Substitutions in a minibinder against a putative alpha-mannosidase from Actinomycetes

Target sequence: MTGGVAEVAALVAVDRDAVVATAVKPADDGSGDVVVRLHEAHGGRVRATLTADFEVADVTATDLLERPPPETPPYDGRRVALRLRPFELVTLRLRRVRAR

Starting binder: LSLAFRIFRKNIEAGPKLAPEYADLKKLVLKVTEKFAKEGGTDEKELLRKVKEALRKNGFSEDDVEDGYSIVNFYFFLREEYN

The predicted pose of the binder on its target:
């Protein structure tokens, strides 16, 4: 268990220690989307839930290096379901539900 | 051997305590990757092919081969980060 200070302030949290977010930042295109880079860090397969501090309208996932884009992770409300292979790298783009 | 490879090895060798059921797969991928690196290999597709062949020869399933691919991708990610 790490110290947790960044986790308290984070836009996203993950419920498994095996999944590490290495970057959480706004998308470079000015859309307001949030980009999350993460990977599996224990060398095994893992199922985890990523929870955003906002309602999620859409999720896109990409594989950074070689394969066709992975399937879109299931999501509901603030939660995104993740299934990662050993040391798998994933970039997620999360679109916020817009307030009216 | 490069800094990226040493970090890769450290992560793989830590794994038996954290995810012991994948220890044999990880050891084989590490062995193949080490040989590739010592031979001066740089092409990700070439390493993926070698890993696929090694895993199949040692009785791993096609689903396990996909695990091997994610580990190789991680090695090349480390190469990009460290040089």
């Amino acid at each position: 268990m790490t110290g947790g200070v960044a986790e308290v302030a984070a836009l996203v949290a993950v419920d498994r220690d095996a999944v590490v977010a290495t970057a959480v930042k706004p998308a470079d295109d000015g859309s307001g989307d949030v980009v999350v880079r993460l990977h599996e860090a224990h060398g095994g397969r893992v199922r985890a839930t990523l929870t955003a501090d906002f309602e999620v309208a859409d999720v896109t996932a990409t594989d950074l290096l070689e394969r066709p884009p992975p399937e879109t992770p299931p999501y509901d409300g603030r939660r995104v379901a993740l299934r990662l292979r050993p040391f798998e790298l994933v970039t997620l783009r999360l679109r916020r539900v817009r307030a009216r | 051997l490069s800094l990226a490879f040493r970090i890769f090895r450290k992560n793989i060798e830590a794994g038996p305590k954290l995810a012991p059921e994948y220890a044999d797969l990880k050891k084989l991928v590490l062995k193949v990757t080490e040989k590739f690196a010592k031979e001066g290999g740089t092409d990700e597709k070439e390493l993926l092919r070698k890993v696929k062949e090694a895993l199949r020869k040692n009785g791993f399933s096609e689903d396990d081969v996909e695990d091997g691919y994610s580990i190789v991708n991680f090695y090349f990610f480390l190469r990009e980060e460290y040089n």

All structures and effects described here were computed from models of the binding interface, not measured.

1. The first step was Asn11His/Ala19Leu/Phe74Leu. Binder Asn11 and Phe74 both rested against target Phe87, while Ala19 grazed the target's His42–Gly44 loop. The variant was predicted to bind much more weakly and was dropped. Leu19 reached that loop and Leu74 still met Phe87, but His11 made only marginal contact, and binder Lys26 lost its packing against target Gly43. Poorer coverage of Phe87 may have contributed.

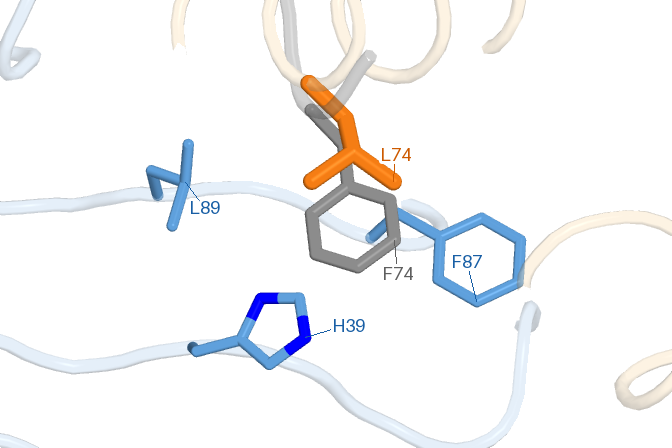
Phe74Leu beside target His39, Phe87 and Leu89, with the old side chain gray, the new one orange and target residues blue. Only one of the repeated predictions is pictured each time, with dashes for its possible hydrogen bonds; the description keeps to bonds found in a majority of the models.

2. Next came Glu44Asn/Glu66Asp/Phe74Ile. Glu44 brushed target Leu65, Glu66 lay against target Arg85, and Phe74 met target Phe87. The predicted loss was large, and the binder could not be placed reliably. Isoleucine may be a poor substitute for a flat aromatic ring, though any of the three changes could have been responsible.

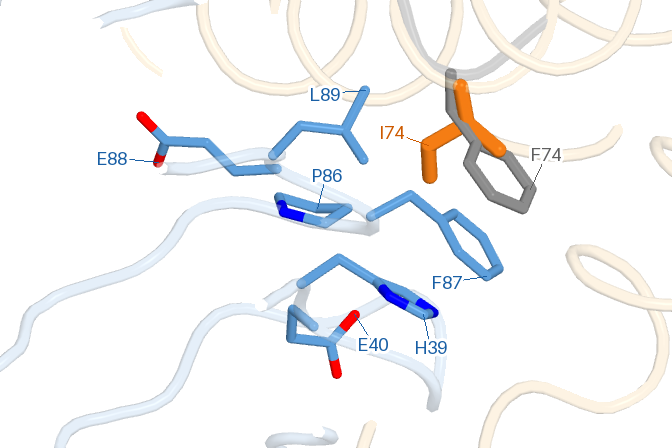
Phe74Ile, overlaid on the parent's pose, with target His39, Glu40 and Pro86 through Leu89.

3. Ile12Met changed a residue of the binder's first helix that also touched target Phe87. It was predicted to be neutral, so the parent stayed. Methionine kept the contact, suggesting that either hydrophobic side chain could serve here.

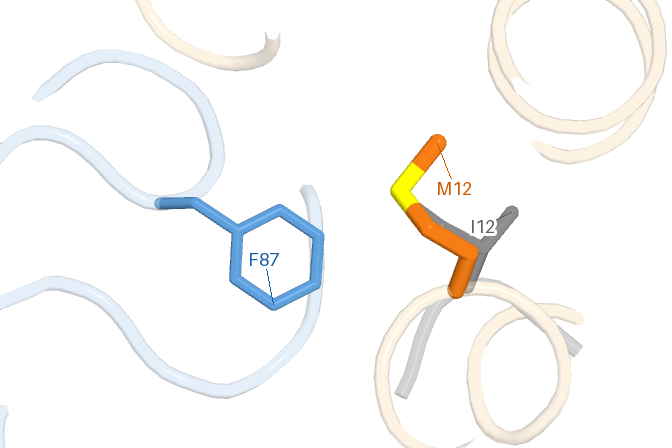
Ile12Met beside target Phe87.

4. Ile71Ser altered a residue of the binder's fourth helix that sat against target Pro86. This variant ranked lower. Serine scarcely reached Pro86 or Phe87, and the small polar group probably left bare a proline ring that isoleucine had covered.

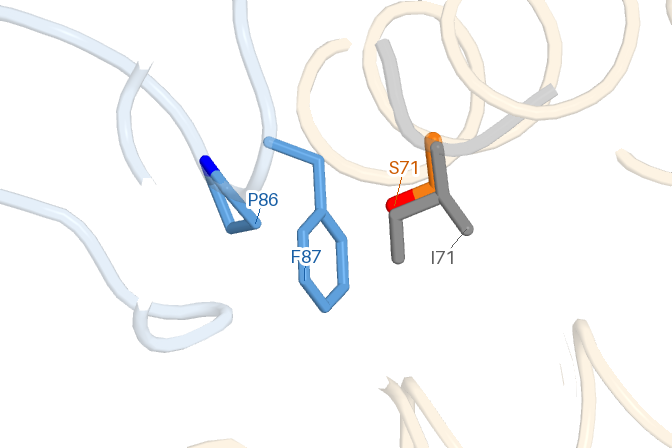
Ile71Ser with target Pro86 and Phe87.

5. In Lys26Phe/Leu48Arg, the original lysine hydrogen-bonded to the backbone of target Gly43, while the leucine had no persistent target contact. The pair was predicted to impair binding severely, leaving no dependable model of the complex. A phenylalanine side chain cannot donate that hydrogen bond, and arginine might also have disturbed the binder's own fold.

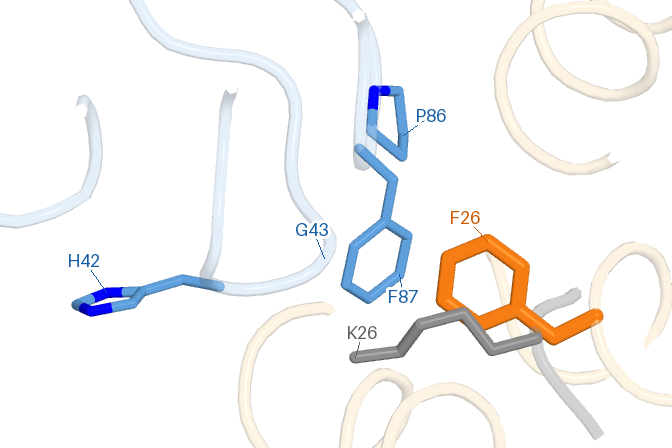
Lys26Phe with target His42, Gly43, Pro86 and Phe87.

6. Asp63Tyr/Glu66Trp/Asp67Gln replaced three acids on the fourth helix. Both aspartates formed salt bridges with target Arg45 and Arg85, and Glu66 leaned on Arg85. The result ranked far lower, with its placement uncertain. Removing three negative charges opposite two arginines was the likely cause, perhaps compounded by the added bulk.

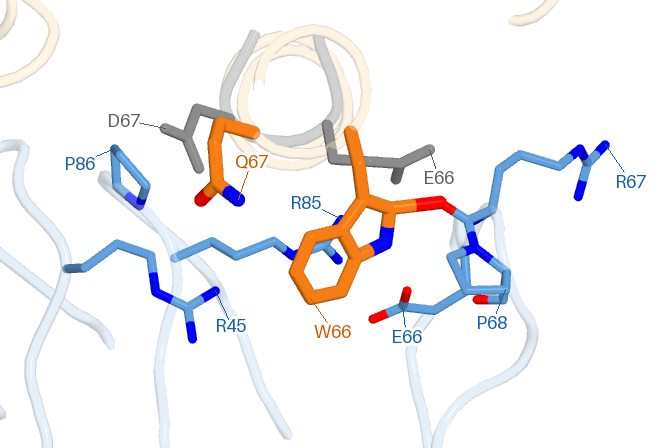
Binder Glu66Trp and Asp67Gln facing the target's Arg45, Glu66, Arg67, Pro68, Arg85 and Pro86.

7. Ser70Ala removed a hydroxyl that hydrogen-bonded to the backbone of target Pro86, at a position also touching target Glu88. It was predicted to improve binding and became the parent. Alanine kept the Glu88 contact, and binder Phe74 gained one with target His39. The hydrogen bond may not have repaid the cost of taking a hydroxyl out of water, and alanine also favors a helix.

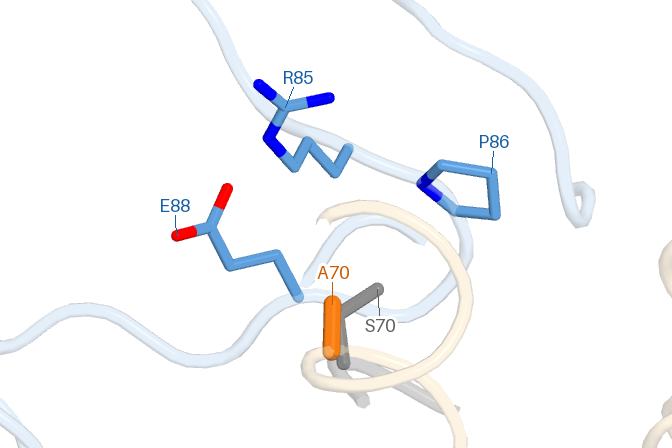
Ser70Ala with target Arg85, Pro86 and Glu88.

8. Ala19His/Phe77His paired a loop alanine that had no lasting target contact with a phenylalanine lying against target Leu89. The ranking was essentially unchanged, and neither substitution was kept. His77 still met Leu89, while His19 reached target Gly43 and Gly44. Extra contact with that loop brought no evident net benefit.

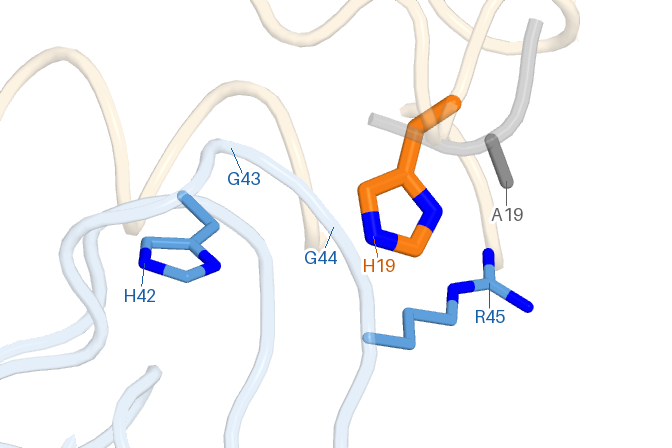
Ala19His with target His42, Gly43, Gly44 and Arg45.

9. Then came Tyr22Thr/Tyr69Ile/Phe77His. Tyr22 lay over target Gly44 and Arg45, Tyr69 skimmed target Arg67, and Phe77 met target Leu89. This was a predicted gain, and all three were carried forward. Thr22 hydrogen-bonded to the backbone of target Gly43, Ile69 brushed target Leu65, and His77 stayed on Leu89. Binder Asp67 added packing against target Arg85, although Asp63 lost its salt bridge to Arg45. The new hydrogen bond plausibly helped, since glycine leaves its backbone accessible, but its effect was not isolated.

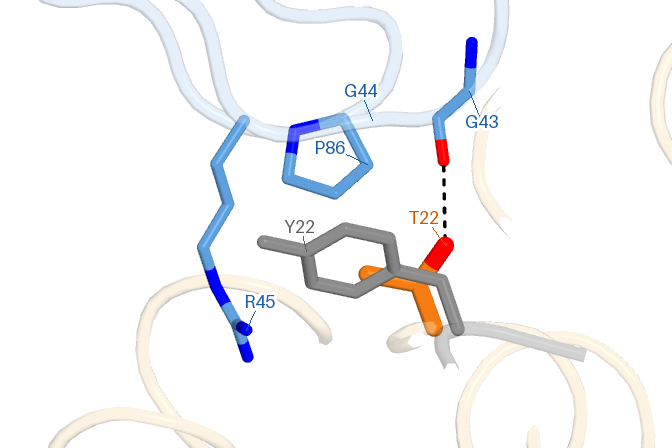
Tyr22Thr with target Gly43, Gly44, Arg45 and Pro86.

10. Glu21Gln/Asn73Ser/Phe74Met followed. Glu21 lightly touched target Arg45, Asn73 grazed target Leu65 and Leu89, and Phe74 spanned target His39 and Phe87. Much weaker binding was predicted. Gln21 had no stable contact, Ser73 settled against Leu65, and Met74 kept Phe87 but lost His39. Giving up the ring, the charge near Arg45, or both could explain the decline.

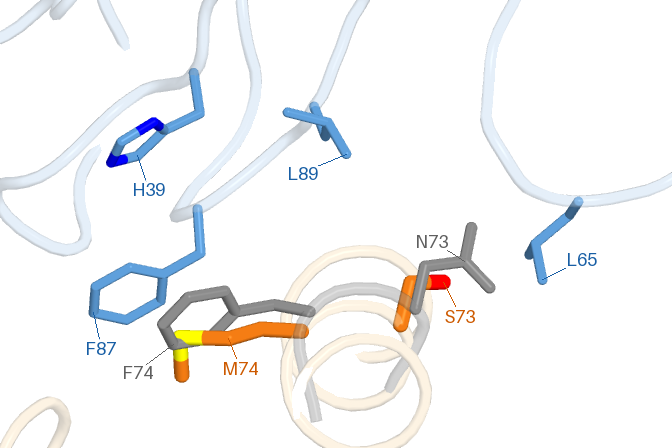
Phe74Met and Asn73Ser with target His39, Leu65, Phe87 and Leu89.

11. Glu21Tyr changed only that loop glutamate at the edge of target Arg45. It was predicted to be deleterious. Tyrosine touched target Gly44 and hydrogen-bonded to the Arg45 backbone, and binder Asp63 regained its Arg45 salt bridge. However, binder Asp67 lost packing against target Arg85, and Phe74 lost target His39. Those losses, or the missing negative charge, may have outweighed the additions.

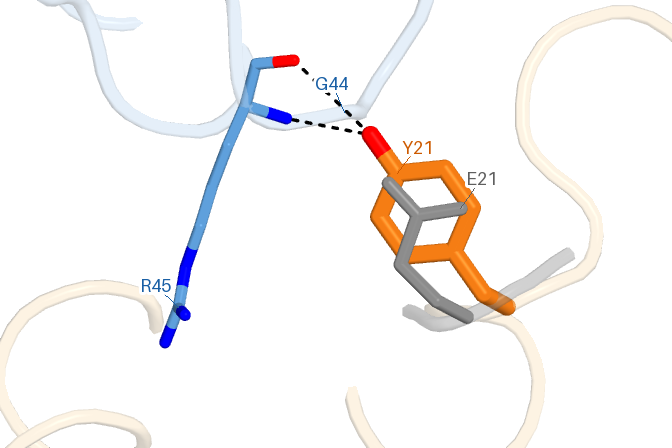
Glu21Tyr with target Gly44 and Arg45.

12. Asp63His/Asp67Ser/Phe74Leu involved the aspartate paired with target Arg85, the one bridging Arg45 and Arg85, and the ring against target His39 and Phe87. The variant ranked far below the parent and had no trustworthy binding orientation. Stripping charge pairing and aromatic packing together probably left too little to position the helix.

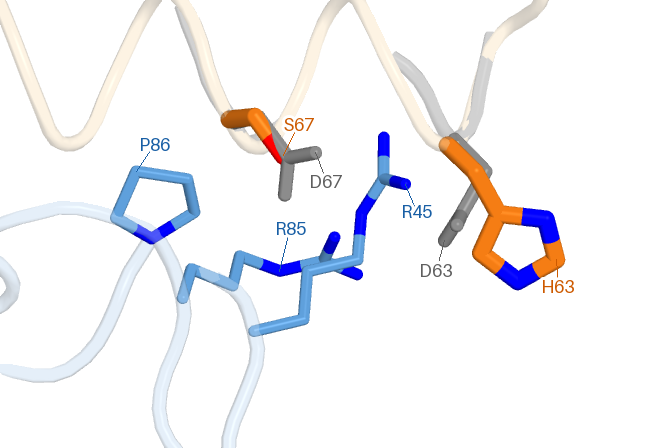
Asp67Ser and Asp63His, overlaid on the parent's pose, with target Arg45, Arg85 and Pro86.

13. Asp63Glu/Phe74Met lengthened the acid facing target Arg85 and replaced the ring beside target His39 and Phe87. The outcome was a predicted loss. Glu63 preserved the salt bridge but lost the hydrogen bond from its backbone to Arg85, and Met74 again missed His39. Charge and hydrophobicity alone seemed insufficient without the original shapes, though the two effects were not separated.

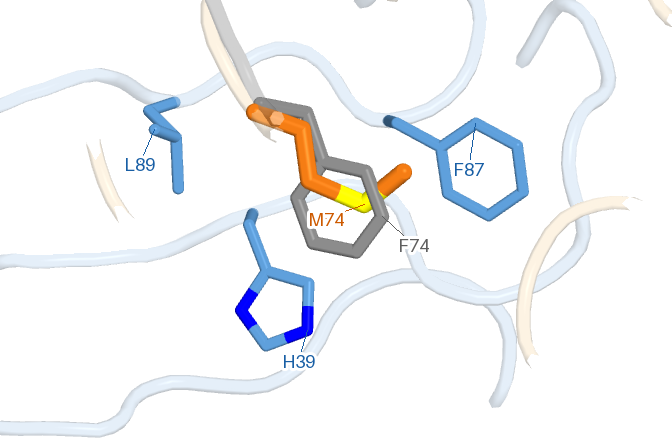
Phe74Met with target His39, Phe87 and Leu89.

14. In Leu25Lys/Asp64Ile/Ala70Asp, Leu25 had grazed target Arg45, Asp64 had formed a salt bridge with it, and Ala70 had touched target Glu88. The predicted loss was severe, and no reliable complex emerged. All three looked electrostatically unfavorable: a positive charge arrived near Arg45, one of its acidic partners disappeared, and an acid was placed beside Glu88.

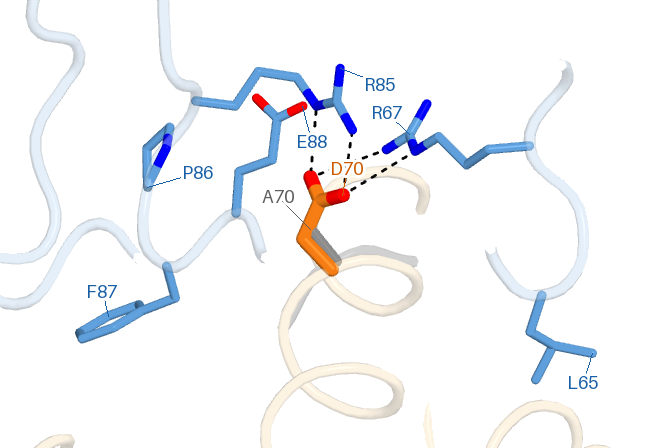
Ala70Asp with target Leu65, Arg67, Arg85, Pro86, Phe87 and Glu88.

15. Leu25Arg/Asp67Asn/His77Met changed the leucine near target Arg45, the aspartate bridging Arg45 and Arg85, and the histidine on target Leu89. Binding was predicted to be far weaker, with the binder's position unresolved. Asparagine has nearly the shape of aspartate but no charge, so lost salt bridges, perhaps with repulsion from binder Arg25, were a likely explanation.

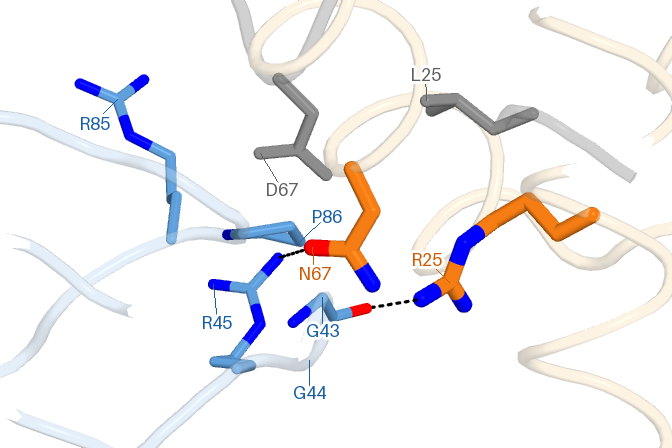
Asp67Asn and Leu25Arg with target Gly43, Gly44, Arg45, Arg85 and Pro86.

16. Pro16Ile/Ile69Phe replaced a first-helix proline that made no regular target contact and an isoleucine just reaching target Leu65. The variant was predicted to bind more tightly and became the parent. Phe69 lay against target Arg67, binder Ala70 gained contact with target Arg85, and Ile16 still had no steady partner. An aromatic face suits arginine's flat, charged end, but removing proline might also have steadied the helix.

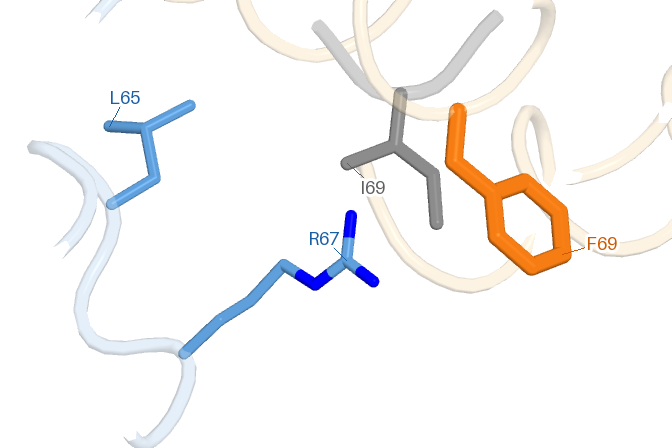
Ile69Phe with target Leu65 and Arg67.

17. Gly15Pro changed a first-helix glycine in light contact with target His42, Gly43 and Phe87. It ranked lower than the parent. Proline retained none of these contacts consistently, and its rigid backbone may have distorted the helix near the target.

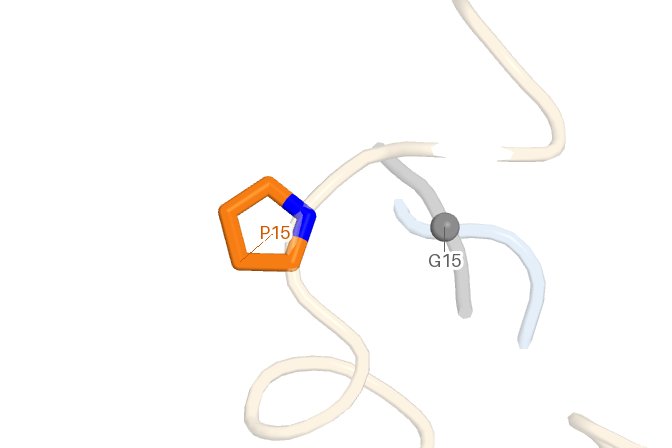
Gly15Pro, with the parent overlaid on the variant's pose and no target residue near enough to be drawn.

18. Ala70Ser restored the starting residue where alanine now touched target Arg85 and Glu88. It was predicted to impair binding. Serine hydrogen-bonded to the target backbone at Pro86 and Glu88, but binder Phe74 lost target His39. This mirrored step 7, suggesting that alanine allowed a fit worth more than those hydrogen bonds.

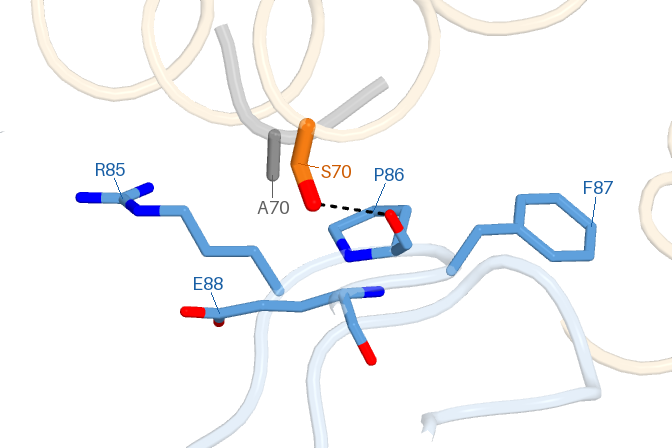
Ala70Ser with target Arg85, Pro86, Phe87 and Glu88.

The best design came from step 16 and differed from the start by Pro16Ile/Tyr22Thr/Tyr69Phe/Ser70Ala/Phe77His. It ranked far higher than the starting binder, and its interface was predicted with confidence.

Final binder: LSLAFRIFRKNIEAGIKLAPETADLKKLVLKVTEKFAKEGGTDEKELLRKVKEALRKNGFSEDDVEDGFAIVNFYFHLREEYN

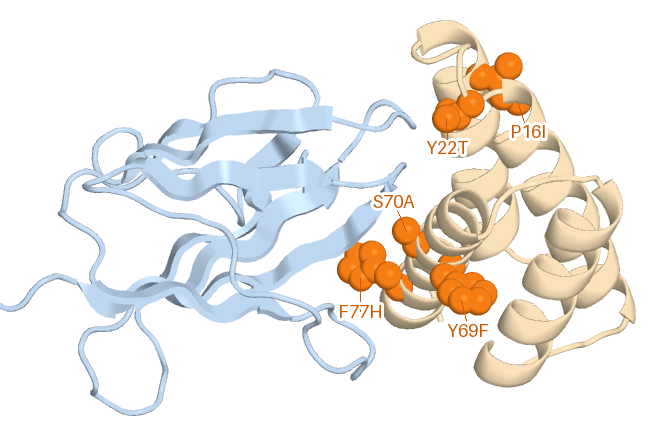
The final complex, with the target pale blue, the binder pale orange and the side chains that differ from the start as orange spheres.

Against this target, the predictions favored an acidic helix facing its arginines. Binder Asp63 paired with target Arg85, Asp64 with Arg45, Asp67 with both, and Glu66 with Arg67. Beside that charged patch, they favored nonpolar packing: binder Ile71 against target Pro86, Phe74 across His39 and Phe87, and isoleucine or methionine at position 12 against Phe87. Position 70 preferred alanine to serine in both direct comparisons.

Around the edges, binder Thr22 and Lys26 hydrogen-bonded to the backbone of target Gly43, Phe69 covered target Arg67, and either phenylalanine or histidine at position 77 met target Leu89. Support for these choices came only from combined substitutions.

The predictions argued against serine at binder position 71, proline at 15 and tyrosine at 21. Variants that removed the acids facing the arginines, added positive charge near target Arg45 or replaced binder Phe74 also all ranked lower, although each carried several changes. An added hydrogen bond did not ensure a predicted gain when existing packing was lost with it.